# Swaps in a minibinder against a pomegranate protein

The target is a citrate-binding protein-like sequence from Punica granatum: MDYIQGLDYLSGVWQLEGHAFVPNGTSRAIIVQIHGGEQHATTLILRINEGDVHYYLRDLVVVDVYDRWFRVNIIHEMDEETEMVFFDGVQKLVTEDCGPGDLFFKCGVYAAPPNVSYYLESRWRDIKIYKK

The starting minibinder has 75 residues: MEVLSSNIEVILRIVKEGGRLKLRIIQVDPDGNEKVIAPLIIPPGKHLSLEPQPEDGRLKLKFFVEDVSEEEEEQ

In silico complex, binder last:
Amino acid sequence: MDYIQGLDYLSGVWQLEGHAFVPNGTSRAIIVQIHGGEQHATTLILRINEGDVHYYLRDLVVVDVYDRWFRVNIIHEMDEETEMVFFDGVQKLVTEDCGPGDLFFKCGVYAAPPNVSYYLESRWRDIKIYKK
Amino acid sequence: MEVLSSNIEVILRIVKEGGRLKLRIIQVDPDGNEKVIAPLIIPPGKHLSLEPQPEDGRLKLKFFVEDVSEEEEEQ
């Protein structure tokens, strides 16, 4: 049996799946990322802004996710240096990764600038990690 | 292909009051009952993250209060 020992991954194909809920009023916060890079701290950041989700600070990934449960899937093919993001089973982003490292998934509601929101919340359930 | 999973629902909640951050981690059971796991007051500039980590053949959801990296900051 090939156990996943720790969530720091170095190679292969890895997938996070999770169901998330973000109430209206939570904005400019990171909700999920891949962290632990050798030269760049992150290789994927998804940030919510006014109900829309962006890749880092620019690319719009999906619109209007407030006040509903949504399923997010993130597949990282490390040999291909490629990351794919799905919302509710639909591919919304394909991008190059930002380099290797002892990588791991992080979820939450963080890194919002000061004074953007007085209330930040995310809910998570049914989190799964797949390894190929 | 291998799969690890968590069967727990969690709520991560941060309320900004008077220059302080009140953090709550709330576990929700299958009946919808909420149990507060970690009520904390933390300094500004810290954030809460949830890291799924394998333990005992399943995912454990570990919580960290940590600094924001430069790449995580908006510019």
């Amino acid at each position: 049996m090939d156990y996943i020992q720790g969530l720091d991954y170095l190679s292969g194909v890895w997938q996070l799946e999770g169901h998330a809920f973000v109430p209206n009023g939570t904005s400019r916060a990171i909700i999920v990322q891949i962290h632990g890079g050798e030269q760049h701290a992150t290789t994927l950041i998804l940030r919510i802004n006014e109900g829309d989700v962006h890749y880092y600070l620019r690319d719009l990934v999906v619109v209007d996710v407030y006040d509903r449960w949504f399923r997010v899937n993130i597949i990282h093919e490390m040999d291909e240096e490629t990351e794919m993001v799905f919302f509710d089973g639909v591919q919304k982003l394909v991008t190059e990764d930002c380099g290797p490292g002892d990588l791991f998934f992080k979820c939450g509601v963080y890194a919002a600038p000061p004074n953007v929101s007085y209330y930040l919340e995310s809910r998570w359930r049914d989190i799964k990690i797949y390894k190929k | 292909m291998e799969v690890l999973s968590s069967n727990i629902e969690v709520i991560l909640r941060i309320v900004k009051e008077g220059g302080r951050l009140k953090l709550r981690i709330i576990q929700v059971d299958p009946d919808g009952n909420e149990k507060v796991i970690a009520p904390l007051i933390i300094p500004p500039g810290k954030h809460l993250s949830l890291e799924p980590q394998p333990e005992d053949g399943r995912l454990k959801l570990k919580f960290f209060v940590e600094d924001v990296s430069e790449e995580e900051e908006e510019q």

All structures and effects on binding described here are computed predictions, not laboratory measurements.

1. Is a binder with Lys16 to Leu and Leu50 to Met predicted to be stronger, weaker or unchanged? Stronger, by prediction, so both swaps are kept. Strand residue 16 still pairs backbones with target Tyr118 and packs against it. Strand residue 50 still pairs with target Cys107 and touches Cys107 and Trp124. Leucine and flexible methionine may suit these aromatic neighbors, but the unchanged contacts reveal neither the cause nor which swap matters.

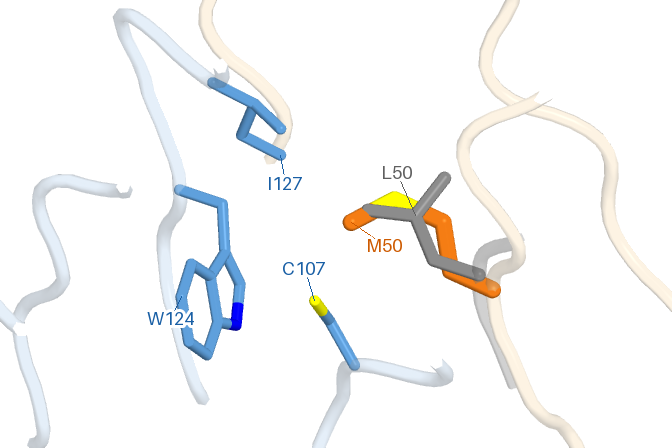
Binder Leu50 to Met beside target Cys107, Trp124 and Ile127, with the old side chain gray, the new one orange and target residues blue. Here and below, any dashes link polar atoms that lie close in one sampled model; the text goes by what most predictions agree on, which may be fewer bonds.

2. Could Ser49 to Glu cost the binder some of its predicted grip? Yes, the modelled grip loosens greatly. This strand position trades contact with target Tyr110 for packing and a salt bridge with target Lys106. Meanwhile, binder Glu66 loses its own bridge to Lys106, and binder Glu74 lets go of target Arg28. The added acid seems to compete for a lysine that already has a partner.

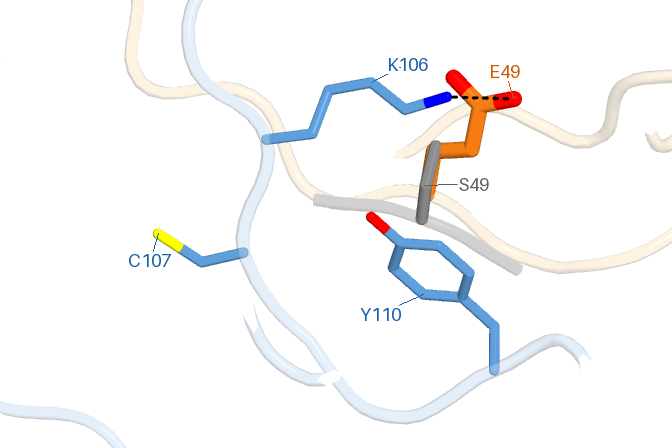
Binder Ser49 to Glu, with target Lys106, Cys107 and Tyr110.

3. What happens to predicted binding when the binder carries Val10 to Ala and Glu71 to Asp? It is expected to deteriorate. Strand residue 10 keeps its backbone hydrogen bond to target Trp124. In the binder's tail, Asp71 still hydrogen-bonds to target Ala41 and Thr42 but no longer reaches His40. Shorter reach could be responsible, as could alanine's weaker preference for strands.

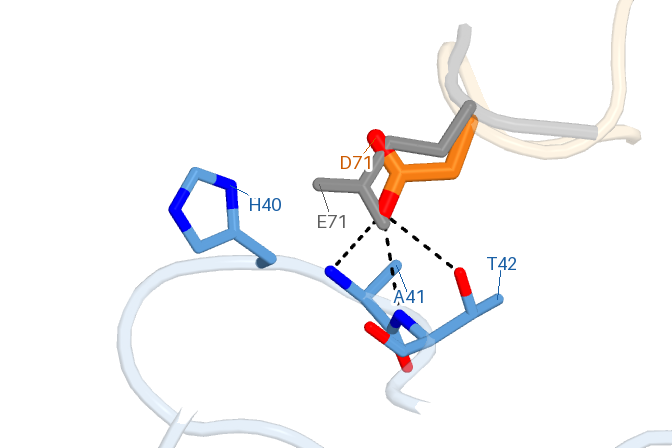
Binder Glu71 to Asp, with target His40, Ala41 and Thr42.

4. Does the Glu9 to Met variant lose predicted affinity? No, it gains affinity in the model and becomes the best design so far. Both side chains lie on the binder's second strand against target Trp69 and Arg125. Glutamate forms no salt bridge there, so a nonpolar methionine probably covers the tryptophan ring and the arginine's carbon stem more comfortably.

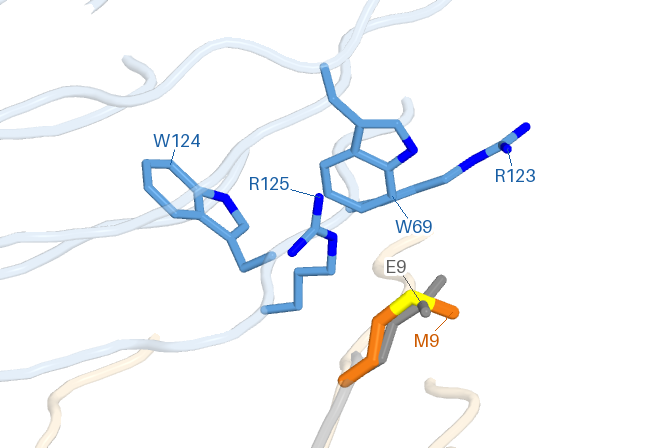
Binder Glu9 to Met, with target Trp69, Arg123, Trp124 and Arg125.

5. Where does Val10 to Ile belong: predicted stronger binder, weaker binder or no change? The prediction is a weaker binder. The strand's backbone bond to target Trp124 persists, and binder Gln53 gains a contact with target Gly6. Neither explains the decline. With the alanine variant also faring worse, valine may simply be the size that fits here.

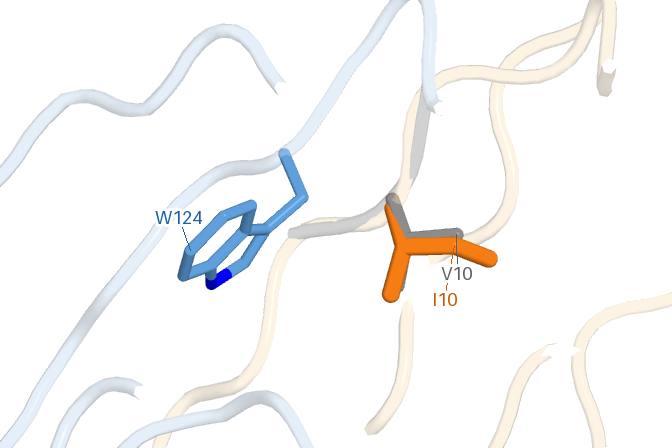
Binder Val10 to Ile, with target Trp124.

6. Might Glu72 to Ser and Gln75 to Asp loosen the binder's modelled hold? Yes, the predicted hold loosens and the binder shifts position. Tail residue Glu72 touches target Ile30, hydrogen-bonds to Gln33 and Arg47, and forms a salt bridge with Lys106. Neither new residue makes a steady contact, and binder Glu71 loses target His40. Since Gln75 only grazes target Arg28, losing Glu72 is the likelier cause, though it is not tested alone.

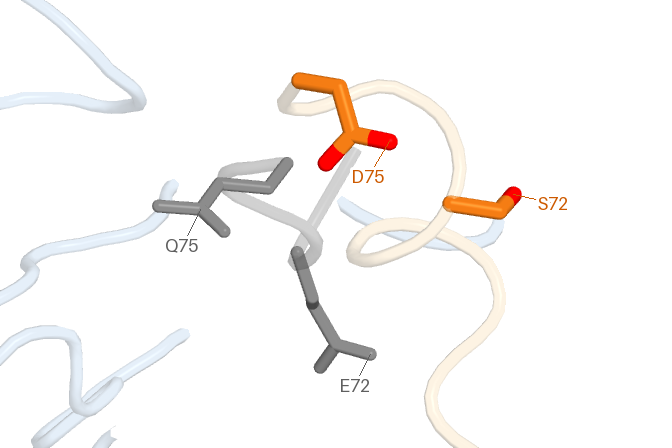
Binder Glu72 to Ser and Gln75 to Asp, with the old binder overlaid on the new pose and no target residue near enough to draw.

7. How does predicted binding respond to Leu59 to Gln and Glu73 to Asp? It is expected to deteriorate sharply, and no reliable bound arrangement emerges. Strand residue Leu59 rests on target Ile127, Lys128 and Ile129, whereas tail residue Glu73 scarcely meets target Arg47. A polar amide on that largely greasy patch is the more plausible culprit, but the swaps come together.

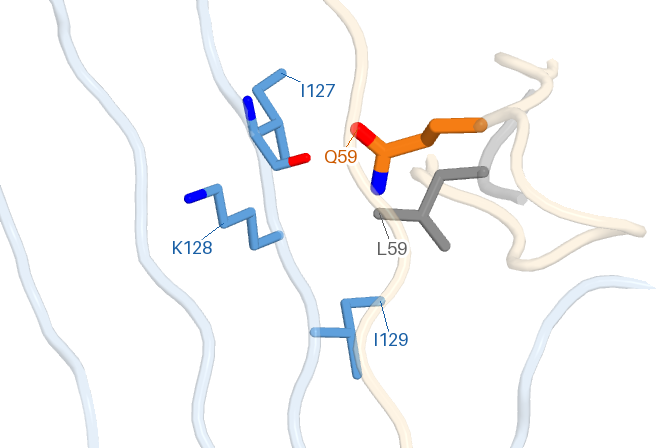
Binder Leu59 to Gln, with target Ile127, Lys128 and Ile129.

8. Is the Glu2 to Ile variant predicted to lose affinity? No, computed affinity is about the same, and the swap is not kept. On the binder's first strand, isoleucine preserves the backbone bond to target Lys131 and adds packing against target Asp2 and Ile4. Extra contact at this edge apparently counts for little.

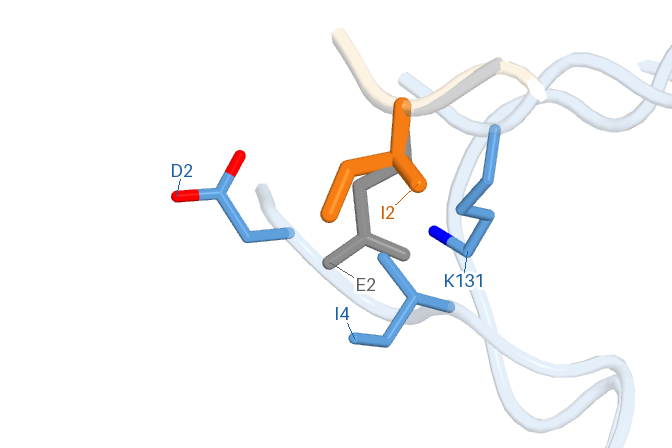
Binder Glu2 to Ile, with target Asp2, Ile4 and Lys131.

9. Sort Leu59 to Met with Glu74 to Asp by predicted binding: stronger, weaker or no change. Much weaker, in the model. Met59 stays on target Lys128 and Ile129 but loses Ile127. In the tail, Glu74 forms salt bridges with target Arg28 and Arg47, while the shorter Asp74 retains only Arg28, along with packing on Leu57 and Pro113. Both swaps conserve chemistry yet shed a partner, so shape and reach probably matter.

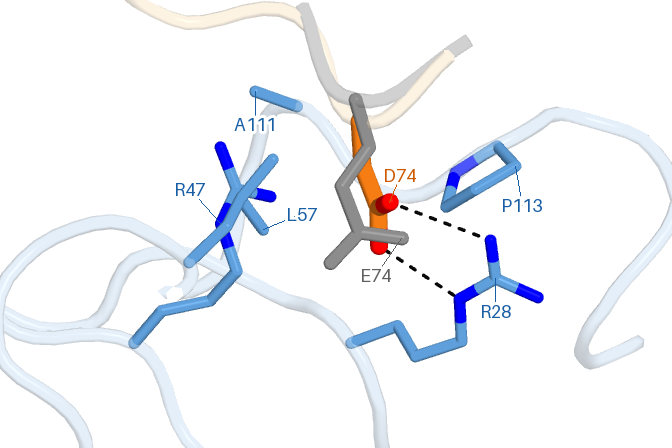
Binder Glu74 to Asp, with target Arg28, Arg47, Leu57, Ala111 and Pro113.

10. Could Glu74 to Tyr and Gln75 to Ile weaken the predicted grip? No, the modelled grip stays roughly as before, and neither swap is adopted. Tyr74 gives up both salt bridges but still packs against target Arg28, Arg47, Leu57 and Pro113. Residue 75 goes from brushing target Arg28 to brushing Leu57. An aromatic ring lying against the arginines may make up for the missing charge.

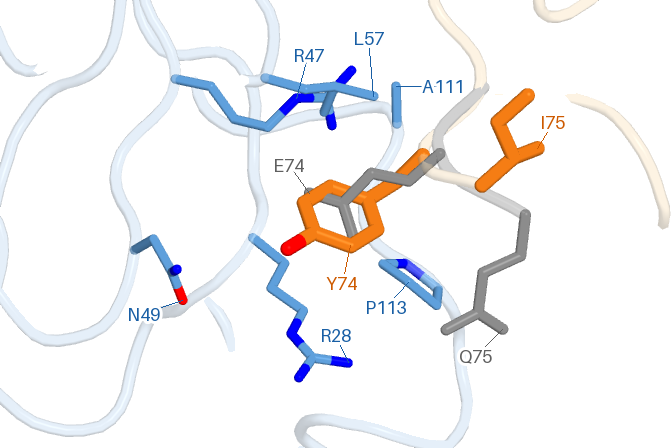
Binder Glu74 to Tyr and Gln75 to Ile, with target Arg28, Arg47, Asn49, Leu57, Ala111 and Pro113.

11. What becomes of predicted binding with Ser5 to Leu and Arg13 to Met? It is expected to fall steeply. Residue 5, on the first strand, touches target Lys128 either way. On the second strand, Arg13 hydrogen-bonds to target Tyr119 and forms a salt bridge with Glu121, while methionine merely packs against them. Those polar links seem worth having despite the like charge of nearby target Arg123, although Leu5 may share the blame.

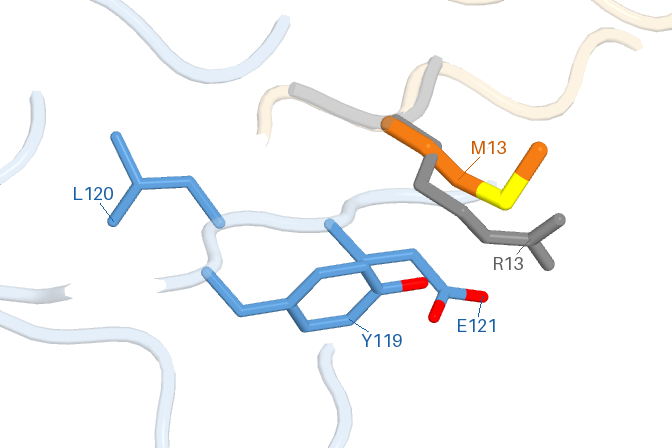
Binder Arg13 to Met, with target Tyr119, Leu120 and Glu121.

12. Does the variant with Ile14 to Thr and His47 to Lys lose predicted affinity? No, it gains computed affinity, and both swaps are carried forward. Strand residue 14 keeps its backbone bond to target Leu120. Lys47, also on a strand, retains target Tyr110 and adds a hydrogen bond to Gln33. Target Lys106 gains a hydrogen bond from binder Ser49 and a salt bridge from Glu51, while losing its bridge to Glu72. This rearranged polar network may explain the gain, but neither swap is isolated.

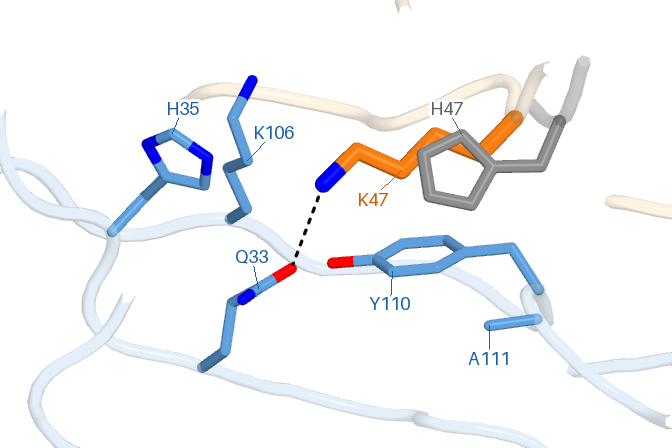
Binder His47 to Lys, with target Gln33, His35, Lys106, Tyr110 and Ala111.

13. Does Glu2 to Met give a predicted stronger binder, a weaker one or no change? Essentially no change is predicted, so Glu2 stays. Methionine maintains the backbone bond to target Lys131 and packs against Trp14 and Lys131, while binder Met1 loses target Tyr130. As with isoleucine, the backbone pairing seems to matter more than the side chain.

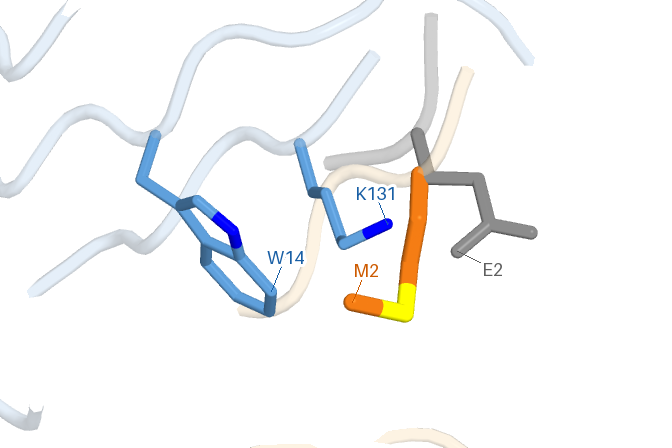
Binder Glu2 to Met, with target Trp14 and Lys131.

14. Could Pro52 to Gln cost the binder some modelled grip? Yes, the predicted grip loosens considerably. Strand residue Pro52 sits against target Ile127 and Ile129, and glutamine holds only Ile129. Binder Ser49 also loses target Tyr110, and binder Lys47 ends up near the like charge of target Lys106. A compact, rigid, nonpolar ring probably fits this spot better than a flexible polar chain.

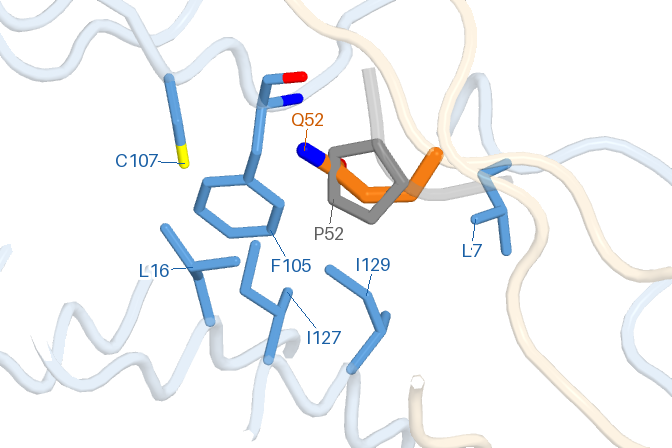
Binder Pro52 to Gln, with target Leu7, Leu16, Phe105, Cys107, Ile127 and Ile129.

15. What is expected of binding when the binder carries Leu59 to Trp and Glu72 to His? Predicted binding deteriorates badly, with no dependable placement on the target. Tryptophan may be too bulky for leucine's seat on target Ile127, Lys128 and Ile129. Histidine may also fail to reproduce the tail glutamate's hydrogen bond to target Gln33. Without a trustworthy structure, both explanations remain guesses.

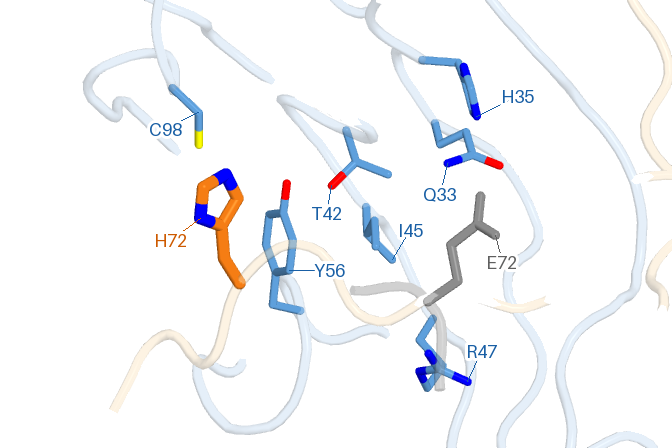
Binder Glu72 to His, overlaid on the earlier design's pose, with target Gln33, His35, Thr42, Ile45, Arg47, Tyr56 and Cys98.

16. Does the variant with Pro52 to Trp and Glu66 to Trp lose computed affinity? Yes, much predicted affinity is lost, and the model cannot settle on a bound position. One large ring replaces the proline beside target Ile127 and Ile129. The other removes the charge that strand residue Glu66 offers target Lys106. Crowding, the missing salt bridge or both could be responsible.

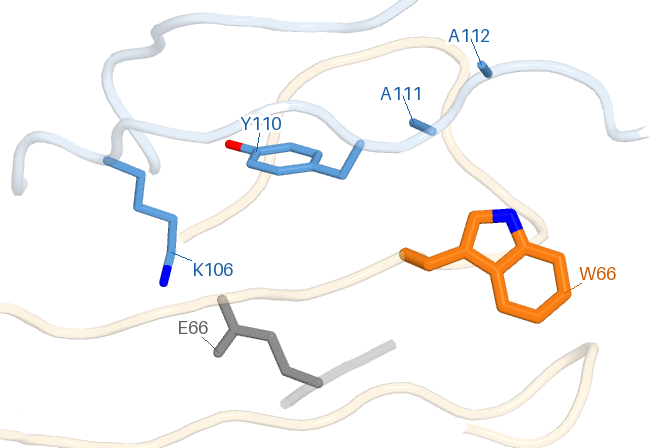
Binder Glu66 to Trp, overlaid on the earlier design's pose, with target Lys106, Tyr110, Ala111 and Ala112.

17. Which prediction fits Pro52 to Leu with Gln75 to Glu: stronger binder, weaker binder or no change? A far weaker binder is predicted. Leucine still touches target Ile127 and Ile129, and the last residue loses only a glancing contact with target Leu57, so the contacts hardly explain the drop. Taken with the glutamine and tryptophan variants, it suggests that proline's shape or backbone restraint matters beyond being nonpolar.

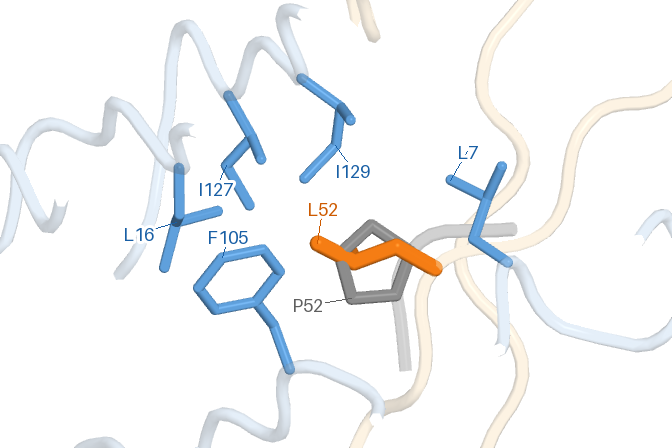
Binder Pro52 to Leu, with target Leu7, Leu16, Phe105, Ile127 and Ile129.

18. Might Leu16 to Val and Glu72 to Tyr loosen the predicted grip? Yes, the modelled grip loosens greatly. Val16 keeps leucine's contacts with target Tyr118. Tyr72 packs against target Ile30 and Ile45 but forfeits the hydrogen bonds to Gln33 and Arg47. Binder Glu71 also loses its bond to the backbone of target Thr42, and binder Glu74 loses target Arg28. The ring appears to unsettle the tail, though Val16 may contribute too.

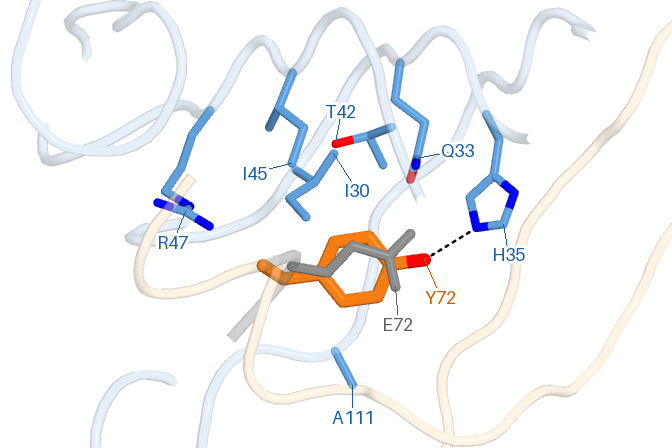
Binder Glu72 to Tyr, with target Ile30, Gln33, His35, Thr42, Ile45, Arg47 and Ala111.

19. What happens to predicted binding with Met9 to Phe and Leu12 to Arg in the binder's second strand? It is expected to deteriorate severely. Leu12 packs on target Gly108 and pairs with Ser122, but Arg12 instead engages Tyr119 and Glu121, the usual partners of binder Arg13. Phe9 leaves target Trp69 and Arg125 to binder Ile8 and pairs with target Trp124. The strand seems to slip by one residue, and the first strand loses its backbone bonds to target Ile129 and Lys131. Either swap could drive this.

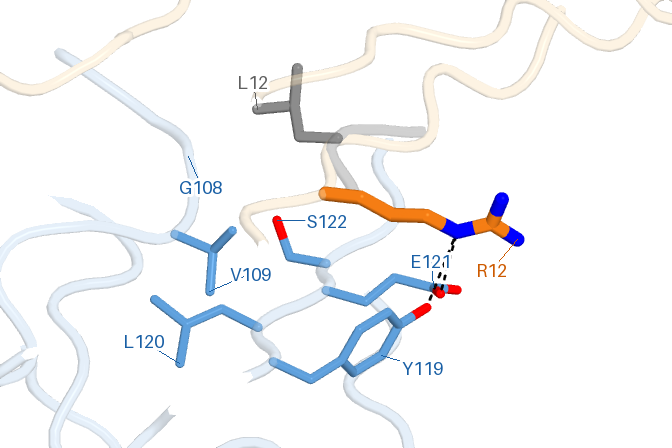
Binder Leu12 to Arg, with target Gly108, Val109, Tyr119, Leu120, Glu121 and Ser122.

The best design overall comes from variant 12 and carries Glu9 to Met, Ile14 to Thr, Lys16 to Leu, His47 to Lys and Leu50 to Met. It is predicted to bind far better than the starting design, with a confidently modelled interface.

Its sequence is: MEVLSSNIMVILRTVLEGGRLKLRIIQVDPDGNEKVIAPLIIPPGKKLSMEPQPEDGRLKLKFFVEDVSEEEEEQ

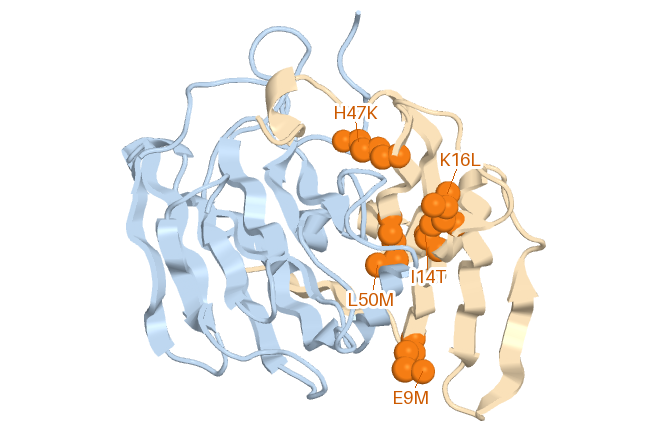
The whole final complex, with the target pale blue, the binder pale orange and side chains that differ from the start as orange spheres.

For this target, the predictions favor a binder that pairs its backbone along target Tyr118 to Lys131 and at Cys107, with its strands kept in register. Along those strands they favor methionine at binder position 9 against target Trp69 and Arg125, valine at 10, leucine at 12, and arginine at 13 facing target Tyr119 and Glu121. Binder Pro52 and Leu59 cover the nonpolar patch at target Ile127 and Ile129, and every variant replacing either is predicted to be far weaker. Binder Leu16 with Met50, and Thr14 with Lys47, are supported only as pairs.

Around target Lys106, the predictions favor a small serine at binder position 49 alongside glutamates at 51 and 66. In the tail, they favor glutamates at 71 and 72 to reach target Thr42 and Gln33, and a residue at 74 long enough to span target Arg28 and Arg47, whether glutamate or tyrosine. Position 2 tolerates several side chains. The changes to avoid, often inferred from paired swaps, are another acid at 49, shorter tail side chains at 71, 72 and 74, polar or bulky replacements at 52 and 59, and a charge at 12 that could pull the strand out of register.